Client: The target is quinol monooxygenase YgiN from Streptomyces.

Target sequence: MNTAATPYALLVRFTLRQGAETDFDALVSHTVSLIQEHEPKTLAYVVHHTDVPAERVFYELYHCRDAFDVHEQQPYIREFLAERGPLLACAPEVTELIPAAAAWQHDTPYCGVPVSDQRADGAVRP

Starting minibinder sequence: LKKKFKLKEPIEDKDEFINKLIKFAKENGVDMSKEEIEEIYKKATNGNDYKQPRDYSYGWVVIAHLVDEIKKRQ

Structure prediction before any mutation:
Amino acid sequence: MNTAATPYALLVRFTLRQGAETDFDALVSHTVSLIQEHEPKTLAYVVHHTDVPAERVFYELYHCRDAFDVHEQQPYIREFLAERGPLLACAPEVTELIPAAAAWQHDTPYCGVPVSDQRADGAVRP
Amino acid sequence: LKKKFKLKEPIEDKDEFINKLIKFAKENGVDMSKEEIEEIYKKATNGNDYKQPRDYSYGWVVIAHLVDEIKKRQ
């Protein structure tokens, strides 16, 4: 079984407690910065607001299931999982996704591959 | 609260988790029955009892709801 080459994707819907939005968003912003810095195999981690107050939706894409497992073991992810609890109205809804098609407008240079110095828009860095 | 609950490890057994919550409430001066704790658990997990003791991150949602209830009763 070769799960290392199969992308792993999640959609996670959060319902926040009343008044927890600012604290949750700050916690998430901090967590996302650490994902960016330390997780080259977390290919996408996109935080969405919706038109429903106190709702947040995360789209998460990992290179493979093993990359997801590594993400879950990071100390700052374990902290996020603990600290979000008081901010949530209830357990989040998790939907596993099967990537079927995709278009990117740039390489994934921030994963530490040979083009890692490229900006997300493809511009050459100075 | 002066006595804080920290969920450091996965708690796979729902009964074990519930017992820890009862003790936690008592450590904060509030006696709560198993039934009261189970109702908090159900509300925090959206009634998905069977899966929540196996995912310790949802346990922190339960703990947050319990803390609210303890504060109301103090």

Consultant: Every structure and binding effect here is computed rather than measured, so read each as a prediction.

Client: The first round makes two substitutions in the binder, Asn46Leu and Ser57Thr. Asn46, in a loop, rests on the target's Cys90, while Ser57, in helix 3, touches target Leu81 and hydrogen-bonds to Arg84. Does the pair strengthen or weaken the complex?

Consultant: It is predicted to weaken it. The variant has no reliably modelled binding position, so contacts can't explain why. The starting design remains the incumbent, the best so far, on which the next round builds.

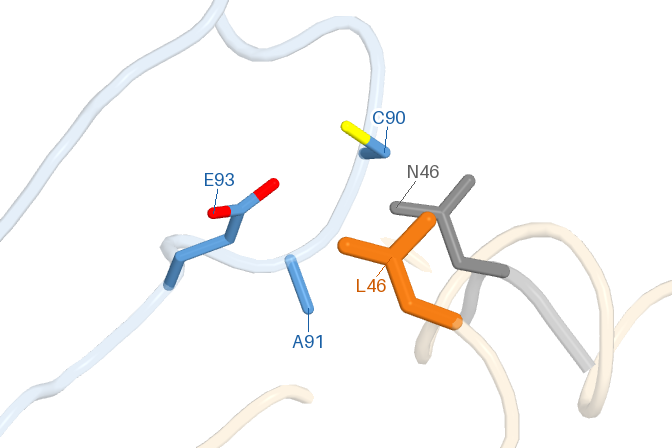
Asn46Leu near target Cys90, Ala91 and Glu93, with the old side chain gray, the new one orange and target residues blue. Throughout, dashed lines are the polar contacts of just the one model drawn; the text follows the consensus of the predictions, so the two can differ.

Client: Next come Tyr56Phe and Ser57Ala in helix 3. Tyr56 grazes target Arg78 and Leu81, and Ser57 has that bond to Arg84. Would this be a stronger or a weaker candidate?

Consultant: Much weaker, the prediction suggests, with no dependable placement. Each substitution removes a hydroxyl. Losing the one that bonds to Arg84 may matter, but the two effects can't be separated.

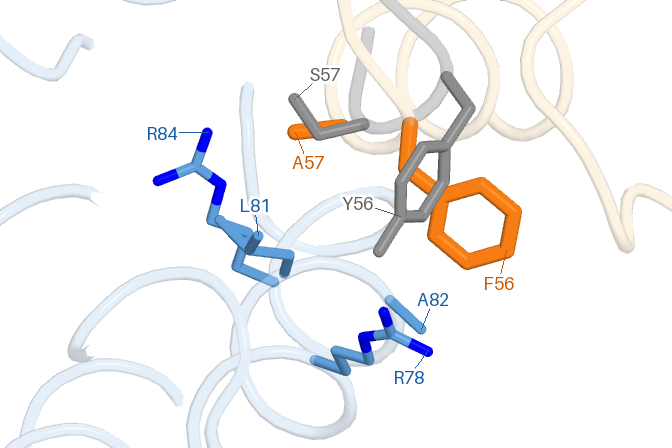
Ser57Ala and Tyr56Phe beside target Arg78, Leu81, Ala82 and Arg84.

Client: Binder Asn46 touches target Cys90, and Asp68, in the binder's helix 3, forms a salt bridge with target Arg17. Should I expect Asn46Tyr with Asp68Trp to boost binding?

Consultant: No, expect a steep decline. The new arrangement is uncertain, but tryptophan has no negative charge to offer arginine, and two bulky rings may be hard to accommodate.

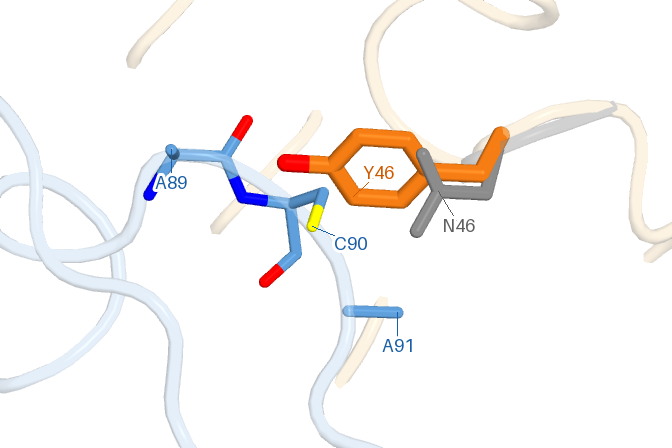
Asn46Tyr, laid onto the earlier design's pose, near target Ala89, Cys90 and Ala91.

Client: Trp60Gly changes a helix 3 residue lying against target Ala82, and Asp68Tyr changes the partner of target Arg17. True or false: this variant binds less tightly than the incumbent.

Consultant: True, it is predicted to bind far less tightly, and it finds no clear position. Glycine gives up a broad nonpolar surface and tends to loosen helices, while tyrosine can't keep the salt bridge. Either could contribute.

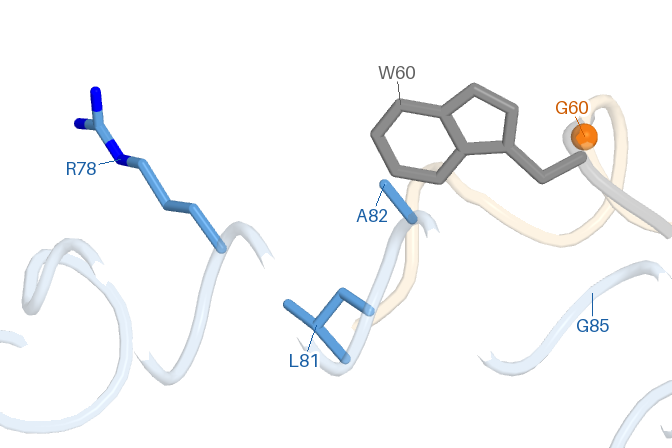
Trp60Gly opposite target Arg78, Leu81, Ala82 and Gly85.

Client: In helix 3, Tyr58 covers target Ala91 and Pro92, and Trp60 meets target Ala82. If Tyr58Val and Trp60Leu were the only differences from the incumbent, would binding remain the same?

Consultant: No, predicted binding would decrease. Two aromatic side chains become smaller aliphatic ones, but without a trustworthy model of the complex, I can't assign the loss to either.

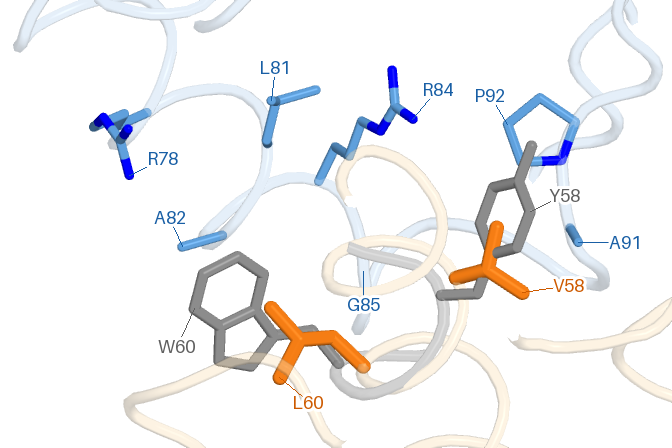
Trp60Leu and Tyr58Val with target residues including Ala82, Ala91 and Pro92.

Client: What's the binding verdict on Asn46Asp with Ala64Gly? Asn46 sits on target Cys90, and Ala64, in helix 3, on target Pro86.

Consultant: Unfavorable: much weaker computed binding, with the geometry unresolved. A charge beside cysteine may be poorly tolerated, or the helix may miss the alanine methyl that meets the proline ring.

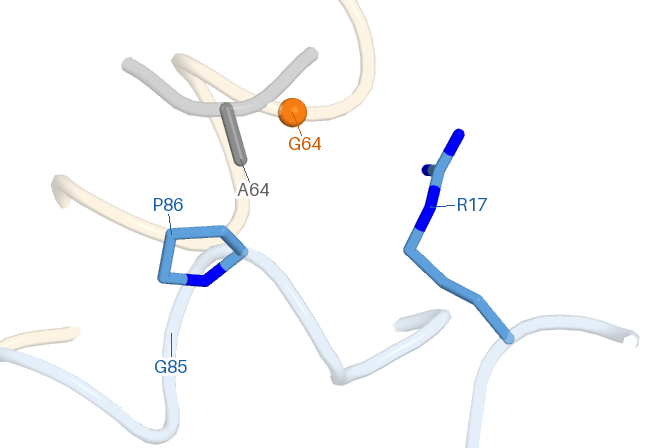
Ala64Gly near target Arg17, Gly85 and Pro86.

Client: Now Asn46Lys and Ser57Leu, replacing the residue on target Cys90 and the one that contacts target Leu81 and Arg84. Do they strengthen or weaken the complex?

Consultant: They weaken it greatly in the prediction, and no convincing arrangement emerges. Leucine's side chain can't hydrogen-bond to Arg84, and lysine brings charge to a fairly nonpolar spot. Both are possible causes.

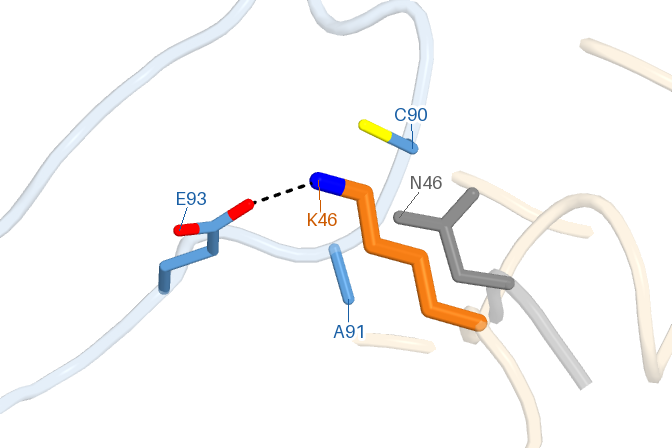
Asn46Lys beside target Cys90, Ala91 and Glu93.

Client: Lys43, in the binder's helix 2, just brushes target Cys90, and Asp68 pairs with target Arg17. Would Lys43Asn with Asp68Ser make a stronger or a weaker candidate?

Consultant: Far weaker, going by the prediction. Its placement is unreliable, though I suspect the lost salt bridge. All three variants lacking Asp68 fare badly, but each carries a second substitution.

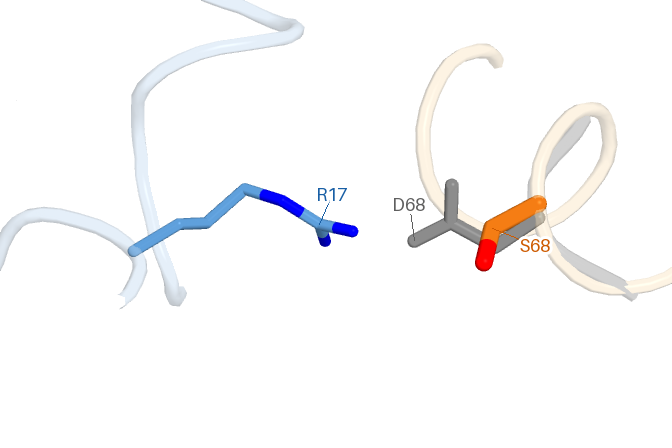
Asp68Ser, laid onto the earlier design's pose, with target Arg17.

Client: Take Tyr56Leu with Ser57Thr. The tyrosine skims target Arg78 and Leu81, and the serine contacts Leu81 and Arg84. Should I expect a boost in binding?

Consultant: Yes, a large boost is predicted, and this becomes the incumbent. Leu56 settles against target Leu81 and Ala82. Thr57 keeps the hydrogen bond to target Arg84, bonds to the Leu81 backbone through both its own backbone and its side chain, and presses against Arg84 and Pro92. Elsewhere, binder Glu9 gains a salt bridge with target Arg78.

Threonine probably suits this spot because it keeps a hydroxyl while adding a methyl for packing. Yet it also appears in the first round's setback, so its benefit may depend on its companion, and the credit belongs to the pair.

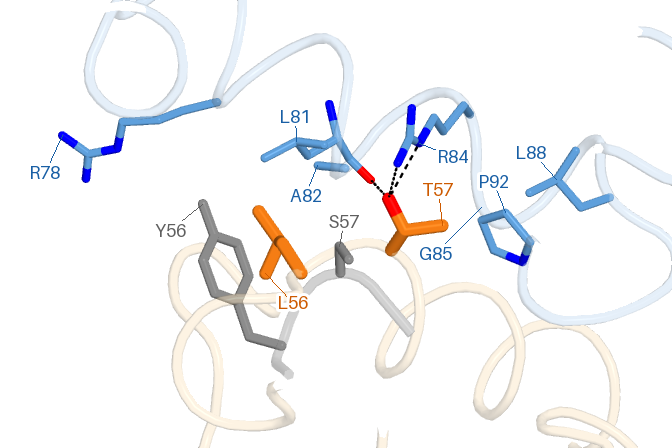
Ser57Thr and Tyr56Leu among target residues including Leu81, Ala82, Arg84 and Pro92.

Client: On that incumbent come Asn46Leu, at the contact with target Cys90, and Tyr58Val, at the contact with target Ala91 and Pro92. True or false: this variant binds less tightly.

Consultant: False; it is predicted to bind more tightly, and both substitutions carry forward. Leu46 still meets Cys90, Val58 touches only Ala91, and binder Tyr50 gains a contact with Ala91. Leucine may match the nonpolar cysteine better, and valine may leave room for Tyr50. Each substitution appears earlier in a losing pair, so context seems to matter.

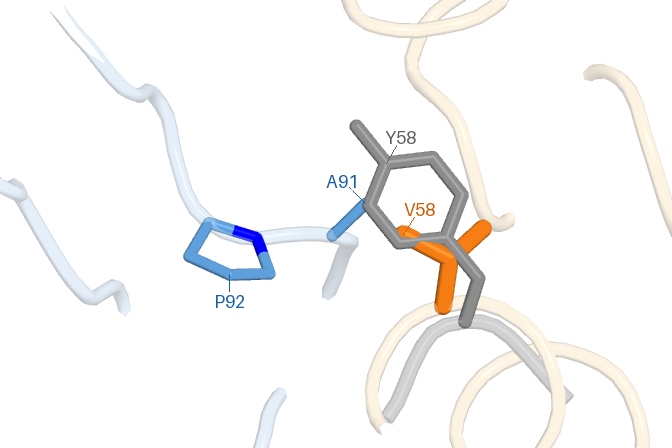
Tyr58Val next to target Ala91 and Pro92.

Client: The binder's loop residue Tyr50 now lies over target Ala91 and Pro92, while Thr57 bonds to target Leu81 and Arg84. With Tyr50Val and Thr57Ile as the only differences, would binding remain the same?

Consultant: No, it is expected to fall sharply, and the model leaves the binder's position in doubt. Isoleucine branches like threonine but lacks the hydroxyl, and valine may be too short to replace the ring.

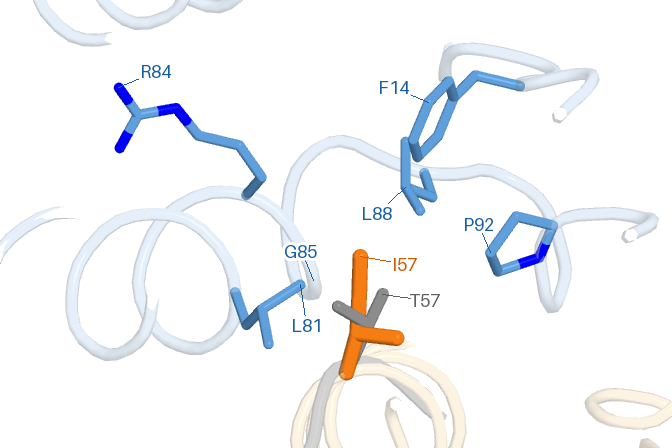
Thr57Ile amid target residues including Leu81, Arg84, Leu88 and Pro92.

Client: What's the verdict on Leu46Gln with Leu56Trp? Those leucines rest on target Cys90 and Ala82, respectively.

Consultant: Unfavorable: much weaker predicted binding. Gln46 still reaches Cys90, and Trp56 touches target Leu81 and Ala82, so the contacts don't explain the drop. Polarity at 46 or bulk at 56 could be responsible.

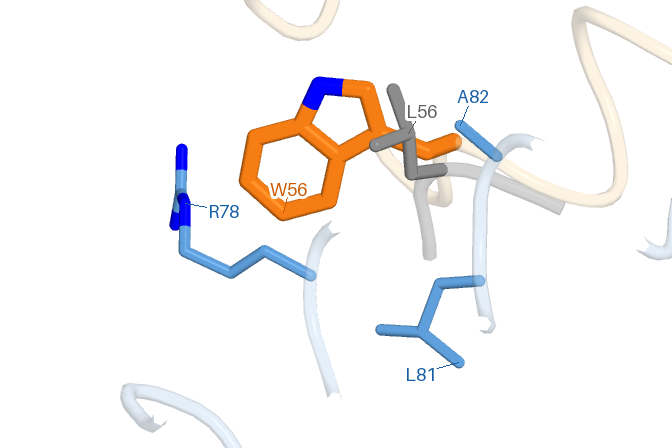
Leu56Trp beside target Arg78, Leu81 and Ala82.

Client: Leu46Asn restores the original residue beside target Cys90, and Trp60Gly replaces a ring now spanning target Ala82 and Pro86. Does that strengthen or weaken the complex?

Consultant: It weakens the modelled complex considerably. Asn46 keeps the Cys90 contact, but Gly60 only grazes target Gly85 and Pro86. Lost tryptophan packing is a plausible cause, though the reversion may add to it.

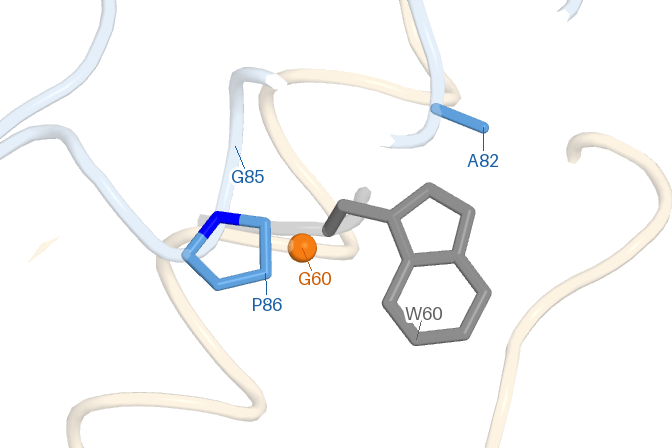
Trp60Gly facing target Ala82, Gly85 and Pro86.

Client: Leu56 and Trp60 both lean on target Ala82, with Trp60 also reaching Pro86. Would Leu56Ala with Trp60Gln be a stronger or a weaker candidate?

Consultant: Much weaker, it seems from the prediction, which gives no firm placement. Shrinking one side chain and making the other polar probably strips nonpolar cover from this target helix.

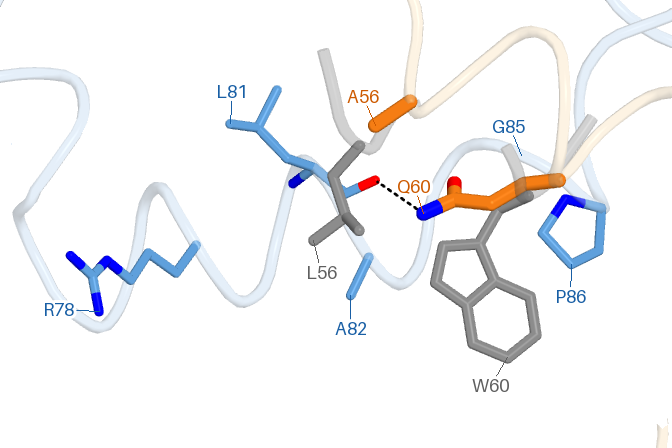
Trp60Gln and Leu56Ala with target residues including Leu81, Ala82 and Pro86.

Client: Should I expect Leu46Tyr with Thr57Asp to boost binding? Leu46 meets target Cys90, and Thr57 engages target Leu81, Arg84 and Pro92.

Consultant: No, expect a large decline. Tyr46 stays on Cys90, and Asp57 touches the same three residues, even forming a salt bridge with Arg84. However, the hydrogen bonds to the Leu81 backbone disappear. The new bridge may not repay that loss and the cost of drawing a charge out of water.

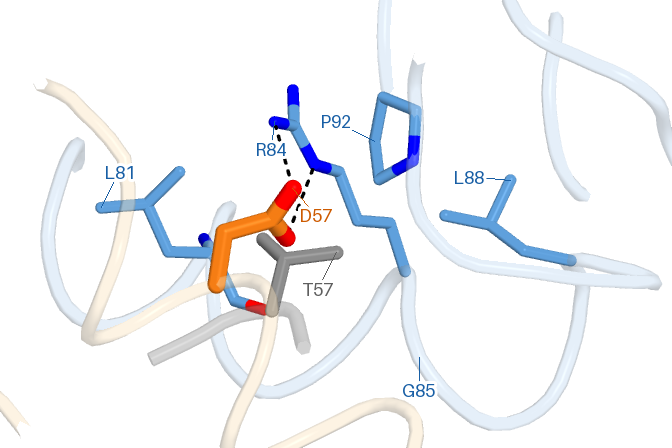
Thr57Asp among target residues including Leu81, Arg84 and Pro92.

Client: Lys8Ile alters a binder loop residue that scarcely reaches target Arg78, and Leu46Ile alters the one on target Cys90. True or false: this variant binds less tightly than the incumbent.

Consultant: True, far less tightly by prediction. Ile8 makes no lasting target contact, Ile46 retains Cys90, and binder Glu9 loses its salt bridge with Arg78. Changing its neighbor may shift Glu9, although isoleucine's different shape at 46 could also count.

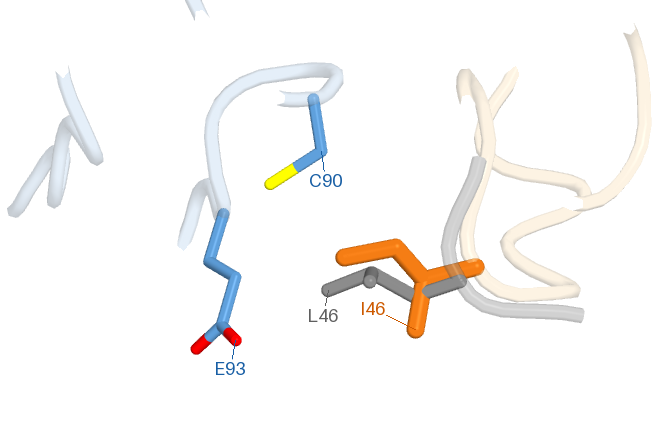
Leu46Ile beside target Cys90 and Glu93.

Client: Binder Lys51, in a loop, has no consistent target partner, while Ala64 sits against target Pro86. If only Lys51Leu and Ala64Gly differed, would binding remain the same?

Consultant: No, computed binding would decrease. Leu51 likewise finds no partner, Gly64 leaves Pro86 and merely brushes target Arg17, and binder Tyr50 loses its contact with target Ala91. Either loss of packing might account for it.

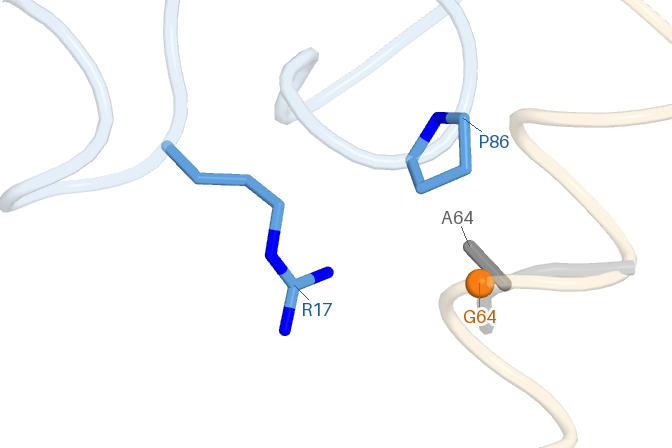
Ala64Gly with target Arg17 and Pro86.

Client: What's the verdict on Thr57Phe with Trp60Asn? Thr57 hydrogen-bonds to target Leu81 and Arg84, and Trp60 covers target Ala82 and Pro86.

Consultant: Unfavorable: far weaker predicted binding. Phe57 lies on Leu81 and Ala82 without threonine's hydrogen bonds, and Asn60 bonds to the Ala82 backbone. Binder Lys6 gains a salt bridge with target Glu83 and Leu46 reaches target Glu93, but binder Leu56 and Ala64 lose their hold on Ala82 and Pro86. The interface appears to shift, with the new contacts failing to compensate.

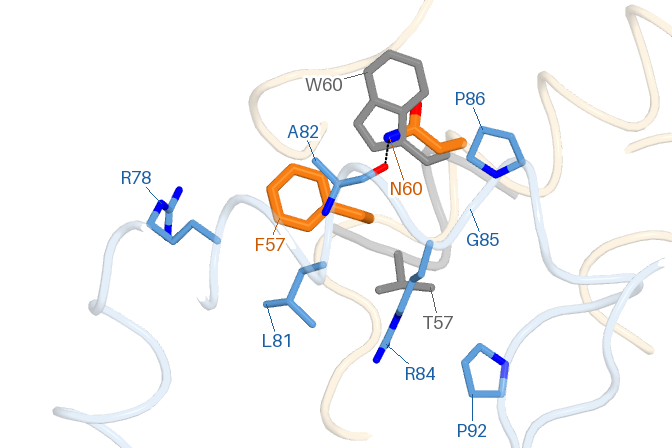
Thr57Phe and Trp60Asn near target residues including Leu81, Ala82, Arg84 and Pro86.

Client: The binder's loop residue Glu9 pairs with target Arg78, and Leu56 touches target Ala82. Do Glu9Lys and Leu56Pro strengthen or weaken the complex?

Consultant: They are predicted to weaken it severely. Lys9 has no stable target contact, as one might expect when a positive charge faces arginine. Pro56 touches target Leu81 and Ala82, but its rigid backbone may disturb the helix.

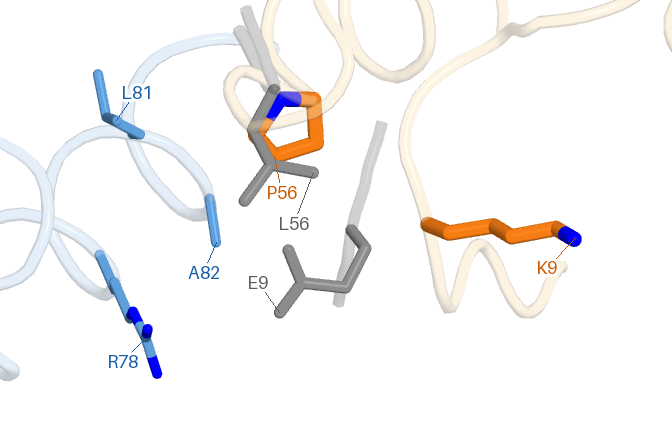
Leu56Pro and Glu9Lys near target Arg78, Leu81 and Ala82.

Client: Which design is best overall?

Consultant: The one carrying Asn46Leu, Tyr56Leu, Ser57Thr and Tyr58Val. It is predicted to bind far better than the start, and its interface is modelled with confidence.

Final sequence: LKKKFKLKEPIEDKDEFINKLIKFAKENGVDMSKEEIEEIYKKATLGNDYKQPRDLTVGWVVIAHLVDEIKKRQ

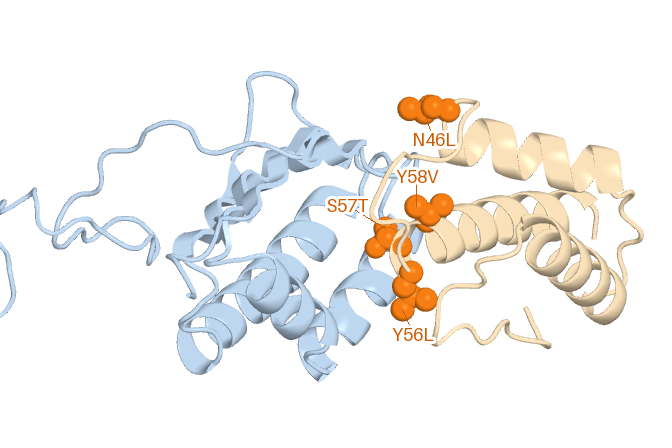
The whole final complex, with the target pale blue, the binder pale orange and side chains that differ from the start as orange spheres.

Client: So what does this target want from a binder?

Consultant: The predictions favor a largely nonpolar face on helix 3, secured by a few polar contacts. At 57 they favor threonine, small and with a hydroxyl, which bonds to target Leu81 and Arg84. Around it, they favor leucine at 56 on target Ala82, a broad tryptophan at 60 across Ala82 and Pro86, a compact valine at 58 on Ala91, and alanine at 64 on Pro86. In the binder's loop, Leu46 and Tyr50 supply nonpolar cover for target Cys90, Ala91 and Pro92. Acidic side chains at binder positions 9 and 68 pair with target Arg78 and Arg17.

Other modelled contacts go untested. Binder Ala44 and His65 hydrogen-bond to the target backbone at Ala91 and Ala89, respectively, binder Pro53 meets target Phe68, and binder Val61 nestles against target Gly85, Leu88 and Cys90.

The predictions disfavor variants that remove either acid, shrink Trp60, put glycine in helix 3, or place bulk or charge at 57. Because every round changes two residues, these preferences are inferences. All four retained substitutions also occur in losing pairs, so one poor combination is no reason to rule a substitution out.